Antibody Fv design against ThiS

The binder covers a surface of the actinomycete thiamine biosynthesis protein ThiS where exposed, largely hydrophobic strand residues lie beside a loop carrying both acidic and basic side chains. All structures and effects on binding described here are computed predictions, not laboratory measurements.

Target sequence: MVTIVVPSVWTADRRSYFTVQEGPLFEVLRRFVAQRPECRGRVFGADGEPLMFVNVSVDDRMVPRRERAGTVVPAGSTVILISPIAGG

Starting Fv: VH: EVQLVESGAEVKKPGASVKVSCKASGYTSNIYLMHWVRQAPGQRLEWMGWIILQSDIIKYSQKFQDRVTITRDTSASTAYMELSSLRSEDTAIYYCARNVFPIWGGSSSDDDDDYFYWGQGTLVTVSS VL: QSALTQPASVSGSPGQSITISCTGTSSDILKRNFVSWFQQHPGKAPKLMLYDVSKRPSGVSSRFSGSKSGNTASLTISGLQAEDEADYYCSSLGPGGIRVFGGGTKLTVL

Co-folded model of the target and the binder:
């Protein structure tokens, strides 16, 4: 299992921490969205790619957009989805 | 180069609260964690939590989660740590520390000396 | 009680090599290569010496090296010097993004 961490403003209940099965990064992100369908538009654009303004880290490492398709998230890892927040 | 400047020393009575600030200055384009770590006299480092300054993503230490609040003011590049219901055993130096995220699969563009950097520490004394 | 265990103290003579160990209390704490080492002189803030097990920041002497085998990470200081006398802490990324610090090791240079 891996931990997904998102900004609290993405969820109605302000929950930031979720657990999904490990694997290819895009599958990990799809599993998160399947648990929280209201977050789909925060993660993916209409083209099925993660939004340009969303930064993705795996275990304190930023994964550039071009590297995401080749990234596999190991069990026990933490994935953080980082979106800038207005007002700061 | 990055600098972390913490607020000045504080003296508090038991039951009060303290709010320590940590201002990041200098250039960085990287996303980073701002950690809070304390050290009582002669004791070991204790991690209290972190915030991503560019977002409101926060993680608290289980030990401190009921008494600590970490906040930010991104317009001033400042993080805050507030510890409530102070006790004498909360007397410690409170450090902030910045931890940048290296690029996956590559080398850091700012080299490794900016990876993890500590503030000077803030002494908080809790006495009756 | 820390999830990372270090010896309370180690000692060595100038010019010798010493090694400080850092062992996870559970088998999954050090499986990933996210070990950092910090040096702290008395009255000073900690300073990063190594990250990702063995990577040295700019300005850190090549006398400092790191390794990991199984659930134990090691900091090795070769050519020991008087100024190496300090406290040394290992740290790792923990589950859910927490940070774990070892209890620290006092290095004495005799």
């Amino acid at each position: 299992m891996v931990t997904i961490v998102v900004p609290s403003v993405w969820t109605a209940d302000r929950r930031s921490y979720f657990t999904v099965q490990e694997g290819p990064l895009f599958e990990v992100l799809r599993r998160f969205v399947a648990q929280r369908p209201e977050c789909r538009g925060r993660v993916f654009g209409a083209d099925g790619e993660p939004l340009m303004f969303v930064n993705v880290s795996v275990d304190d490492r930023m994964v550039p957009r071009r590297e995401r398709a080749g990234t596999v998230v190991p069990a026990g890892s933490t994935v953080i989805l980082i979106s800038p927040i207005a007002g700061g | 180069e990055v600098q972390l400047v913490e607020s000045g020393a504080e003296v508090k009575k038991p039951g009060a609260s303290v709010k320590v600030s940590c201002k990041a200055s200098g250039y960085t384009s990287n996303i980073y964690l701002m950690h809070w770590v304390r050290q009582a006299p002669g004791q070991r480092l204790e991690w209290m939590g972190w915030i991503i300054l560019q977002s409101d993503i926060i993680k608290y230490s289980q030990k401190f989660q009921d008494r600590v609040t970490i906040t930010r003011d991104t317009s001033a590049s400042t993080a805050y740590m507030e510890l409530s219901s102070l006790r004498s055993e909360d007397t410690a130096i409170y450090y902030c520390a910045r931890n940048v995220f290296p690029i996956w699969g590559g080398s850091s563009s700012d080299d490794d000396d900016d990876y993890f950097y500590w503030g000077q520490g803030t002494l908080v004394t809790v006495s009756s | 009680q820390s999830a990372l265990t270090q010896p309370a103290s180690v000692s060595g003579s100038p010019g010798q090599s010493i090694t400080i160990s850092c062992t996870g209390t559970s088998s999954d704490i050090l499986k990933r290569n996210f070990v950092s080492w910090f040096q702290q002189h008395p009255g000073k803030a900690p300073k990063l010496m190594l990250y990702d097990v063995s990577k040295r920041p700019s300005g850190v002497s090549s006398r400092f090296s790191g390794s990991k085998s199984g659930n134990t990470a090691s900091l090795t200081i070769s050519g020991l010097q008087a100024e190496d006398e300090a406290d040394y802490y290992c740290s790792s990324l923990g589950p859910g993004g927490i940070r774990v610090f070892g209890g620290g090791t006092k290095l004495t240079v005799l």

Binder residues carry the prefix H: for the heavy chain or L: for the light chain, and target residues have no prefix. Numbering is sequential along each chain and follows no antibody scheme.

In the starting design, CDR-H2 lies over the strand residues V6, P7, Y17, I80 and I82. CDR-H3 runs along the target loop from D60 to P64, and the light chain forms salt bridges with D59, D60 and R61. Each round makes an edit to the running best, initially the starting design, and is judged against it.

Round 1. H:F101Y, in CDR-H3, decreases predicted affinity and is dropped. The phenylalanine rests against S57, D60 and M62, whereas the tyrosine leaves them for R61. H:I31 also loses contact with N55, and H:W104 with V63. The only added group is a hydroxyl, so the site probably has trouble accommodating a polar tip on the ring.

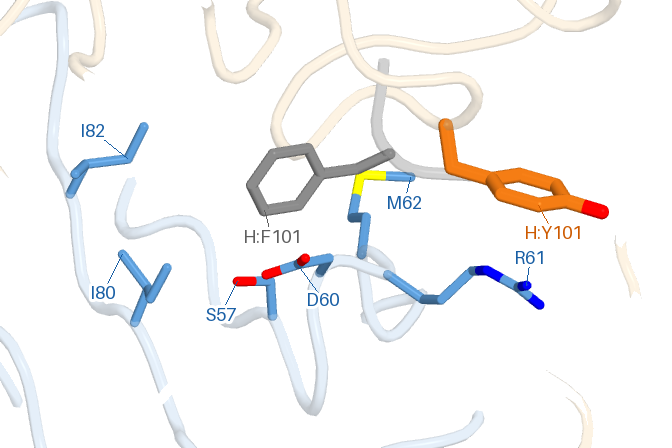
H:F101Y near S57, D60, R61 and M62, with the old side chain in gray, the new one in orange and target residues in blue. Throughout, dashed lines are the polar contacts of just the one model drawn; the discussion ignores those that don't recur across predictions.

Round 2. With H:I52L in CDR-H2, predicted affinity decreases sharply, and the isoleucine stays. Both side chains touch I82 on the strand surface. Elsewhere, H:I57 gains V5 and H:I103 loses P64. These small shifts do not readily explain so large an effect, though isoleucine's branch close to the backbone may give a fit that leucine cannot reproduce.

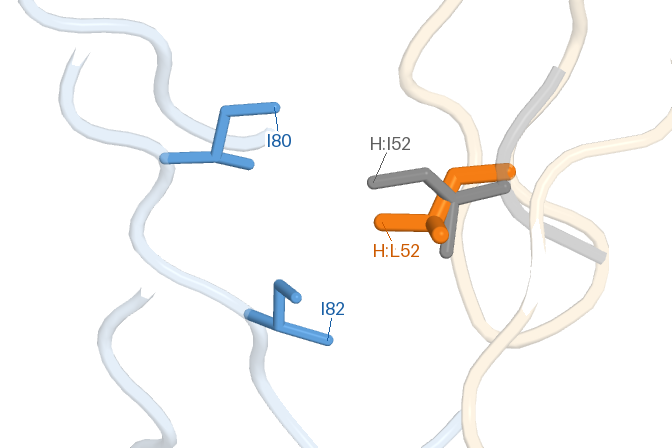
H:I52L beside the target's I80 and I82.

Round 3. L:G97M, in CDR-L3, increases predicted affinity and becomes part of the running best. Glycine offers only a backbone hydrogen bond to T78. Methionine gives this up but lies across D59, D60, T78 and I80, and its long, nonpolar side chain plausibly helps by covering surface that glycine leaves open. In the heavy chain, H:Y115 now touches and hydrogen-bonds to D60, while H:K59 loses Y17.

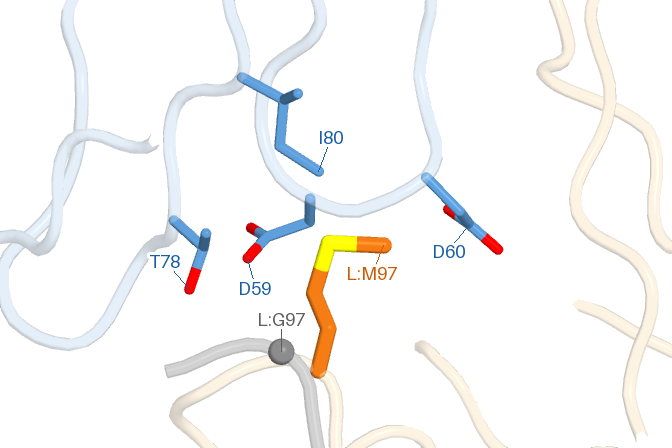
L:G97M with D59, D60, T78 and I80.

Round 4. Predicted affinity decreases with H:F101N in CDR-H3, so the edit is set aside. In the running best, the ring spans S57, D60, M62 and I82, but asparagine reaches only D60. H:N99 gains a hydrogen bond to D60 as H:Y115 stops pressing against it. A small polar side chain seems a poor partner for the hydrophobic M62 and I82.

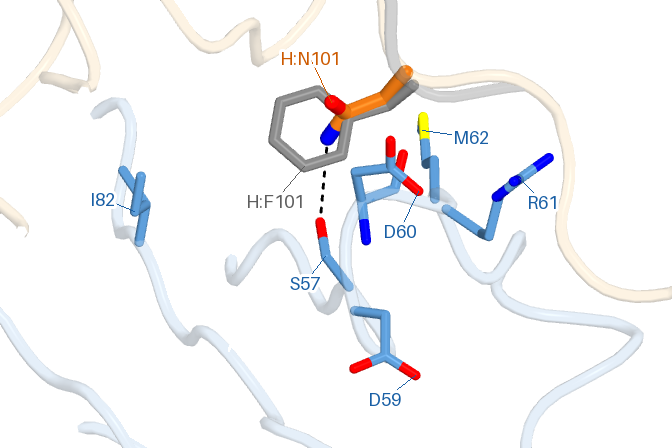
H:F101N among S57, D60, M62 and I82.

Round 5. H:Q54N, in CDR-H2, leaves predicted affinity about the same, and the running best stands. Glutamine only grazes S83, P84 and I85, and the shorter asparagine is similarly loose beside I82 and S83. Neither amide is firmly engaged in this comparison, which probably explains why its reach matters little.

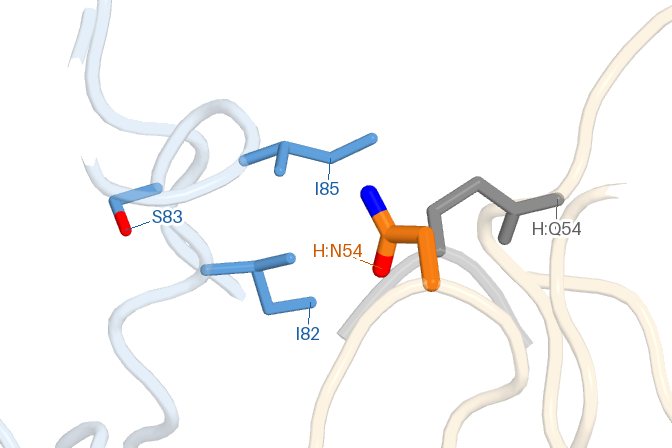
H:Q54N near I82, S83 and I85.

Round 6. H:Y115R, in CDR-H3, brings a large decrease in predicted affinity and is discarded. Tyrosine leans on D60 and hydrogen-bonds to it. Arginine might seem a natural partner for that aspartate, but it keeps neither interaction and ends up near the positively charged R61. Lost contacts and charge repulsion probably both contribute.

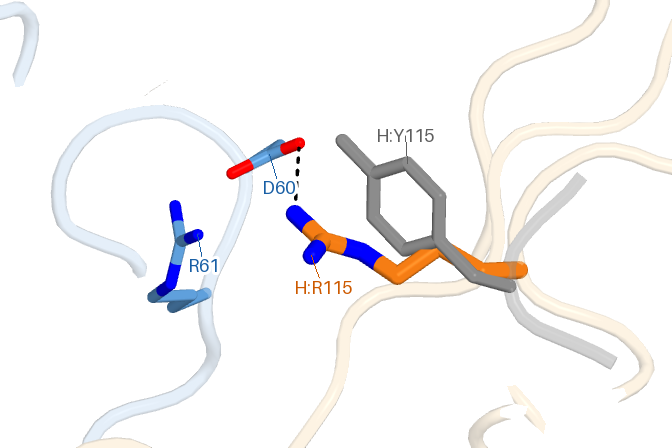
H:Y115R beside D60 and R61.

Round 7. After L:R32N in CDR-L1, predicted affinity decreases steeply, so the arginine is retained. It forms a salt bridge with D59 and a hydrogen bond to the backbone of G76. The edited design cannot be placed reliably on the target, so its contacts are unknown. A reasonable inference is that asparagine lacks the charge and length needed to anchor the light chain here.

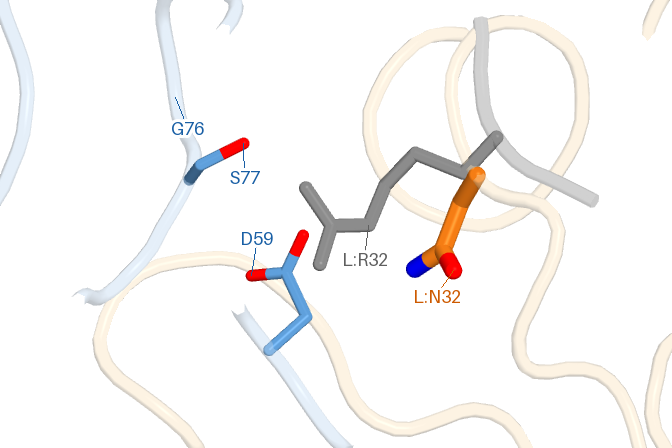
L:R32N with D59, G76 and S77.

Round 8. Predicted affinity holds roughly steady with H:F101L in CDR-H3, and the edit is not adopted. Leucine keeps the ring's contacts with D60 and M62 but not those with S57 and I82. Among other shifts, H:I31 gains M62, H:S55 bonds to the S83 backbone and H:Y115 no longer presses on D60. Taken with rounds 1 and 4, this suggests that a nonpolar side chain matters more here than an aromatic one.

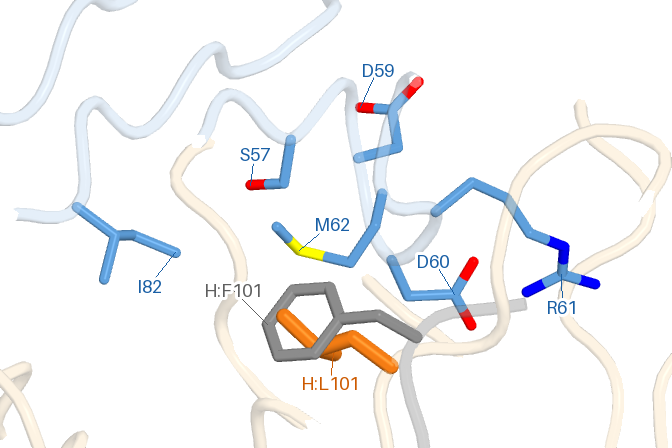
H:F101L among S57, D60, M62 and I82.

Round 9. H:I103G, in CDR-H3, greatly decreases predicted affinity and is dropped. Isoleucine sits against P64, while glycine makes no lasting contact with the target. Its neighbours change too: H:F101 loses S57, H:P102 loses R61, and H:W104 trades contact with V58 for M62. This spread suggests that glycine's flexibility unsettles the loop, beyond the cost of removing the side chain.

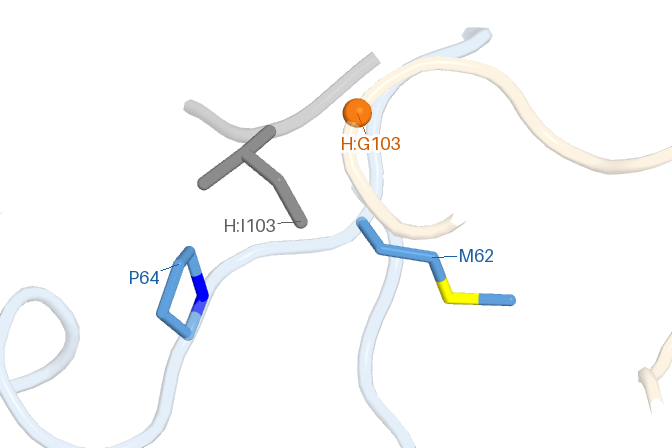
H:I103G near M62 and P64.

Round 10. A decrease in predicted affinity follows L:F34R in CDR-L1, and the phenylalanine stays. The ring lies against D59 and R61. Arginine touches D60 and R61 and forms a salt bridge with D60, but also brings its positive charge close to that of R61. Meanwhile, H:P102 loses R61 and H:W104 loses T71. Repulsion and the disturbance of CDR-H3 appear to outweigh the new salt bridge.

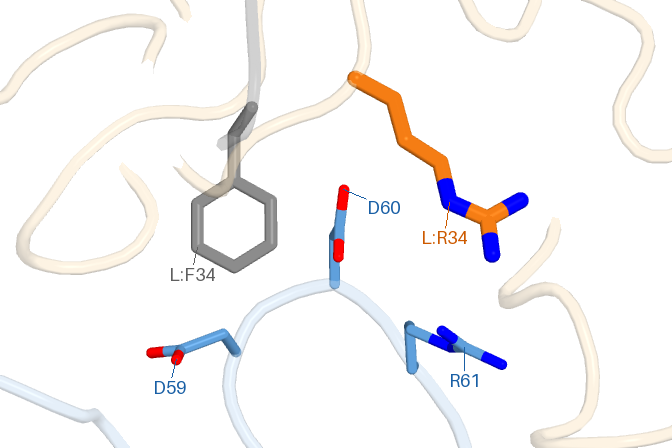
L:F34R beside D59, D60 and R61.

Round 11. With H:W104F in CDR-H3, predicted affinity decreases, leaving the running best as it is. Tryptophan covers V58, R61, V63 and T71. Phenylalanine retains R61, V63 and the backbone hydrogen bond with M62, but no longer reaches V58 or T71. Since the backbone pairing survives, the loss probably comes from the smaller ring filling less of this partly hydrophobic patch.

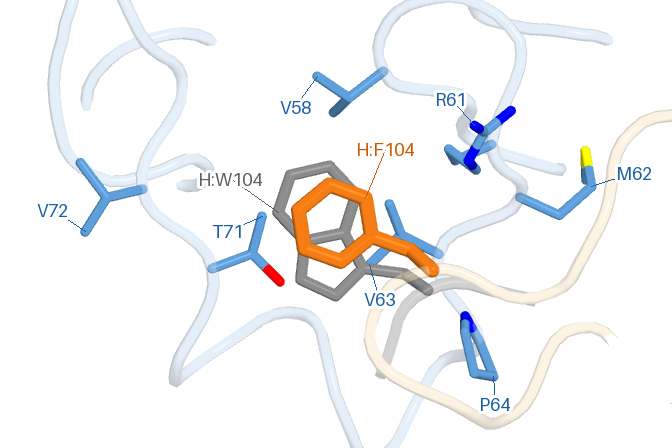
H:W104F with V58, R61, M62, V63 and T71.

Round 12. L:L93F, in CDR-L3, decreases predicted affinity and is not kept. Leucine and phenylalanine both touch D60. Around them, L:F34 comes up against that aspartate and H:Y115 eases off it, though the latter change also occurs in round 8 without a net cost. The larger ring may crowd the site, but the contacts give no clear explanation.

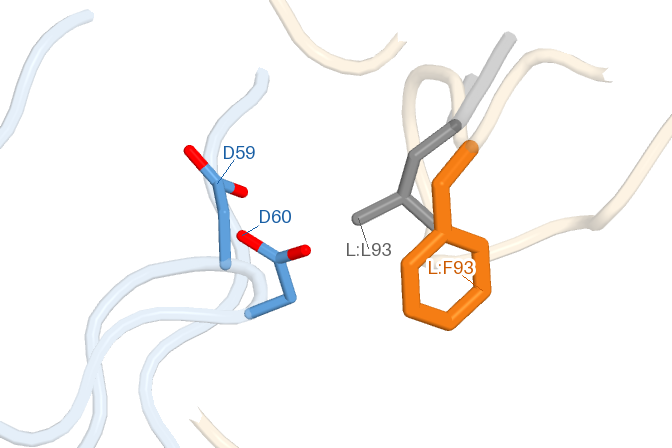
L:L93F near D59 and D60.

Round 13. H:I103L, in CDR-H3, makes little difference to predicted affinity, so the isoleucine remains. Where isoleucine rests on P64, leucine only brushes R61, M62 and P64. Close contact with P64 therefore looks dispensable, which supports the idea that glycine's penalty in round 9 comes mainly from its effect on the loop.

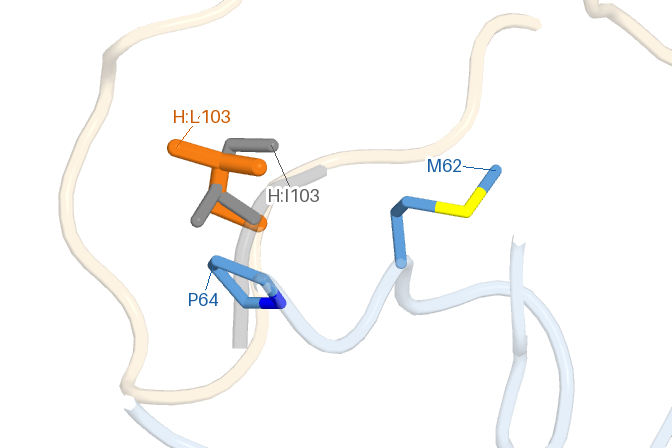
H:I103L beside M62 and P64.

Round 14. Predicted affinity increases with H:P102L in CDR-H3, and the edit joins L:G97M in the running best. Like proline, leucine touches R61 and forms a backbone hydrogen bond with M62, but it also pairs with the backbone of D60. Proline has no amide hydrogen to donate, so the benefit may owe more to the freed backbone than to leucine's side chain. In addition, H:N99 bonds to D60, H:D56 bonds to the S8 backbone and H:K59 regains Y17, while H:I31 loses N55.

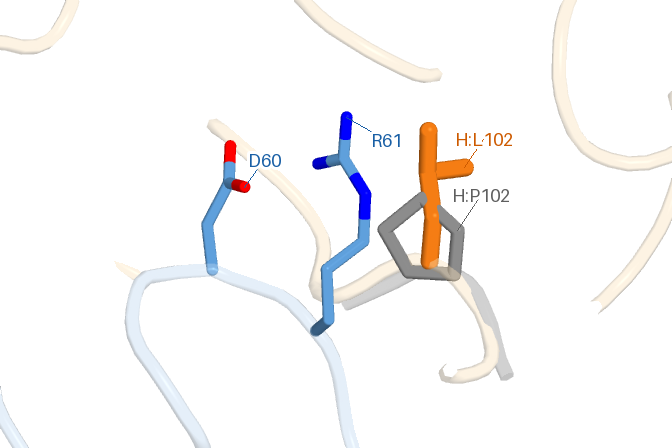
H:P102L with D60 and R61.

Round 15. With H:I31V in CDR-H1, predicted affinity is essentially unchanged, and the edit is not carried forward. Both residues are hydrophobic and branch close to the backbone, and both touch I82. Isoleucine's extra carbon apparently adds little on this part of the strand surface.

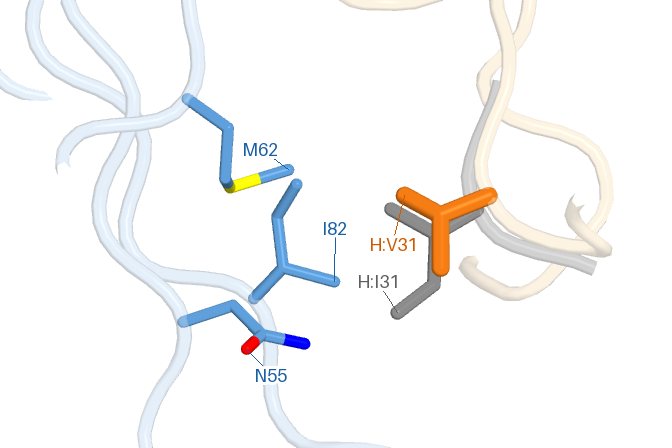
H:I31V near N55, M62 and I82.

Round 16. L:M97T, in CDR-L3, decreases predicted affinity, so the methionine is kept. Methionine contacts D59, T78 and I80, whereas threonine stops short of I80. H:W50 picks up that residue, but the hydrogen bonds from H:D56 to S8 and from H:N99 to D60 disappear, among other shifts. As in round 3, a side chain long and nonpolar enough to cover I80 appears to help.

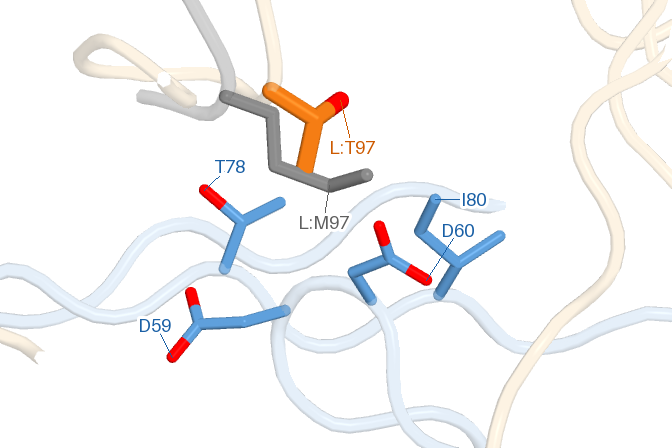
L:M97T with D59, D60, T78 and I80.

The best design overall is L:G97M + H:P102L. It shows a large increase in predicted affinity over the starting design, and its interface is modelled with confidence.

Final Fv: VH: EVQLVESGAEVKKPGASVKVSCKASGYTSNIYLMHWVRQAPGQRLEWMGWIILQSDIIKYSQKFQDRVTITRDTSASTAYMELSSLRSEDTAIYYCARNVFLIWGGSSSDDDDDYFYWGQGTLVTVSS VL: QSALTQPASVSGSPGQSITISCTGTSSDILKRNFVSWFQQHPGKAPKLMLYDVSKRPSGVSSRFSGSKSGNTASLTISGLQAEDEADYYCSSLGPGMIRVFGGGTKLTVL

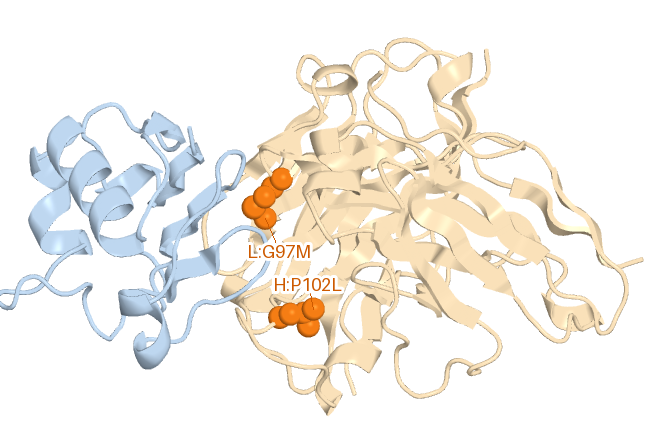
The whole final complex, with ThiS in pale blue, the binder in pale orange and the side chains of L:G97M + H:P102L as orange spheres.

Against ThiS, the predictions favor a binder that pairs its CDR-H3 backbone with D60 and M62 and surrounds that pairing with hydrophobic side chains. This means phenylalanine or leucine at H:101, a residue with a free backbone amide such as leucine at H:102, isoleucine or leucine at H:103, and tryptophan at H:104 to reach V58 and T71. Over the strands, they favor methionine at L:97 against T78 and I80, and isoleucine at H:52 against I80 and I82. H:31 and H:54 tolerate the conservative shortenings tried.

At the charged loop, the favored arrangement keeps L:R32 paired with D59, H:Y115 bonded to D60 and L:F34 against D59 and R61. The salt bridge from L:D52 to R61 is also present, though no round tests it. The predictions argue against arginine at H:115 or L:34, where a positive charge near D60 also meets R61. They likewise disfavor polar side chains at H:101, glycine at H:103, a smaller ring at H:104, short side chains at L:97, leucine at H:52 and phenylalanine at L:93.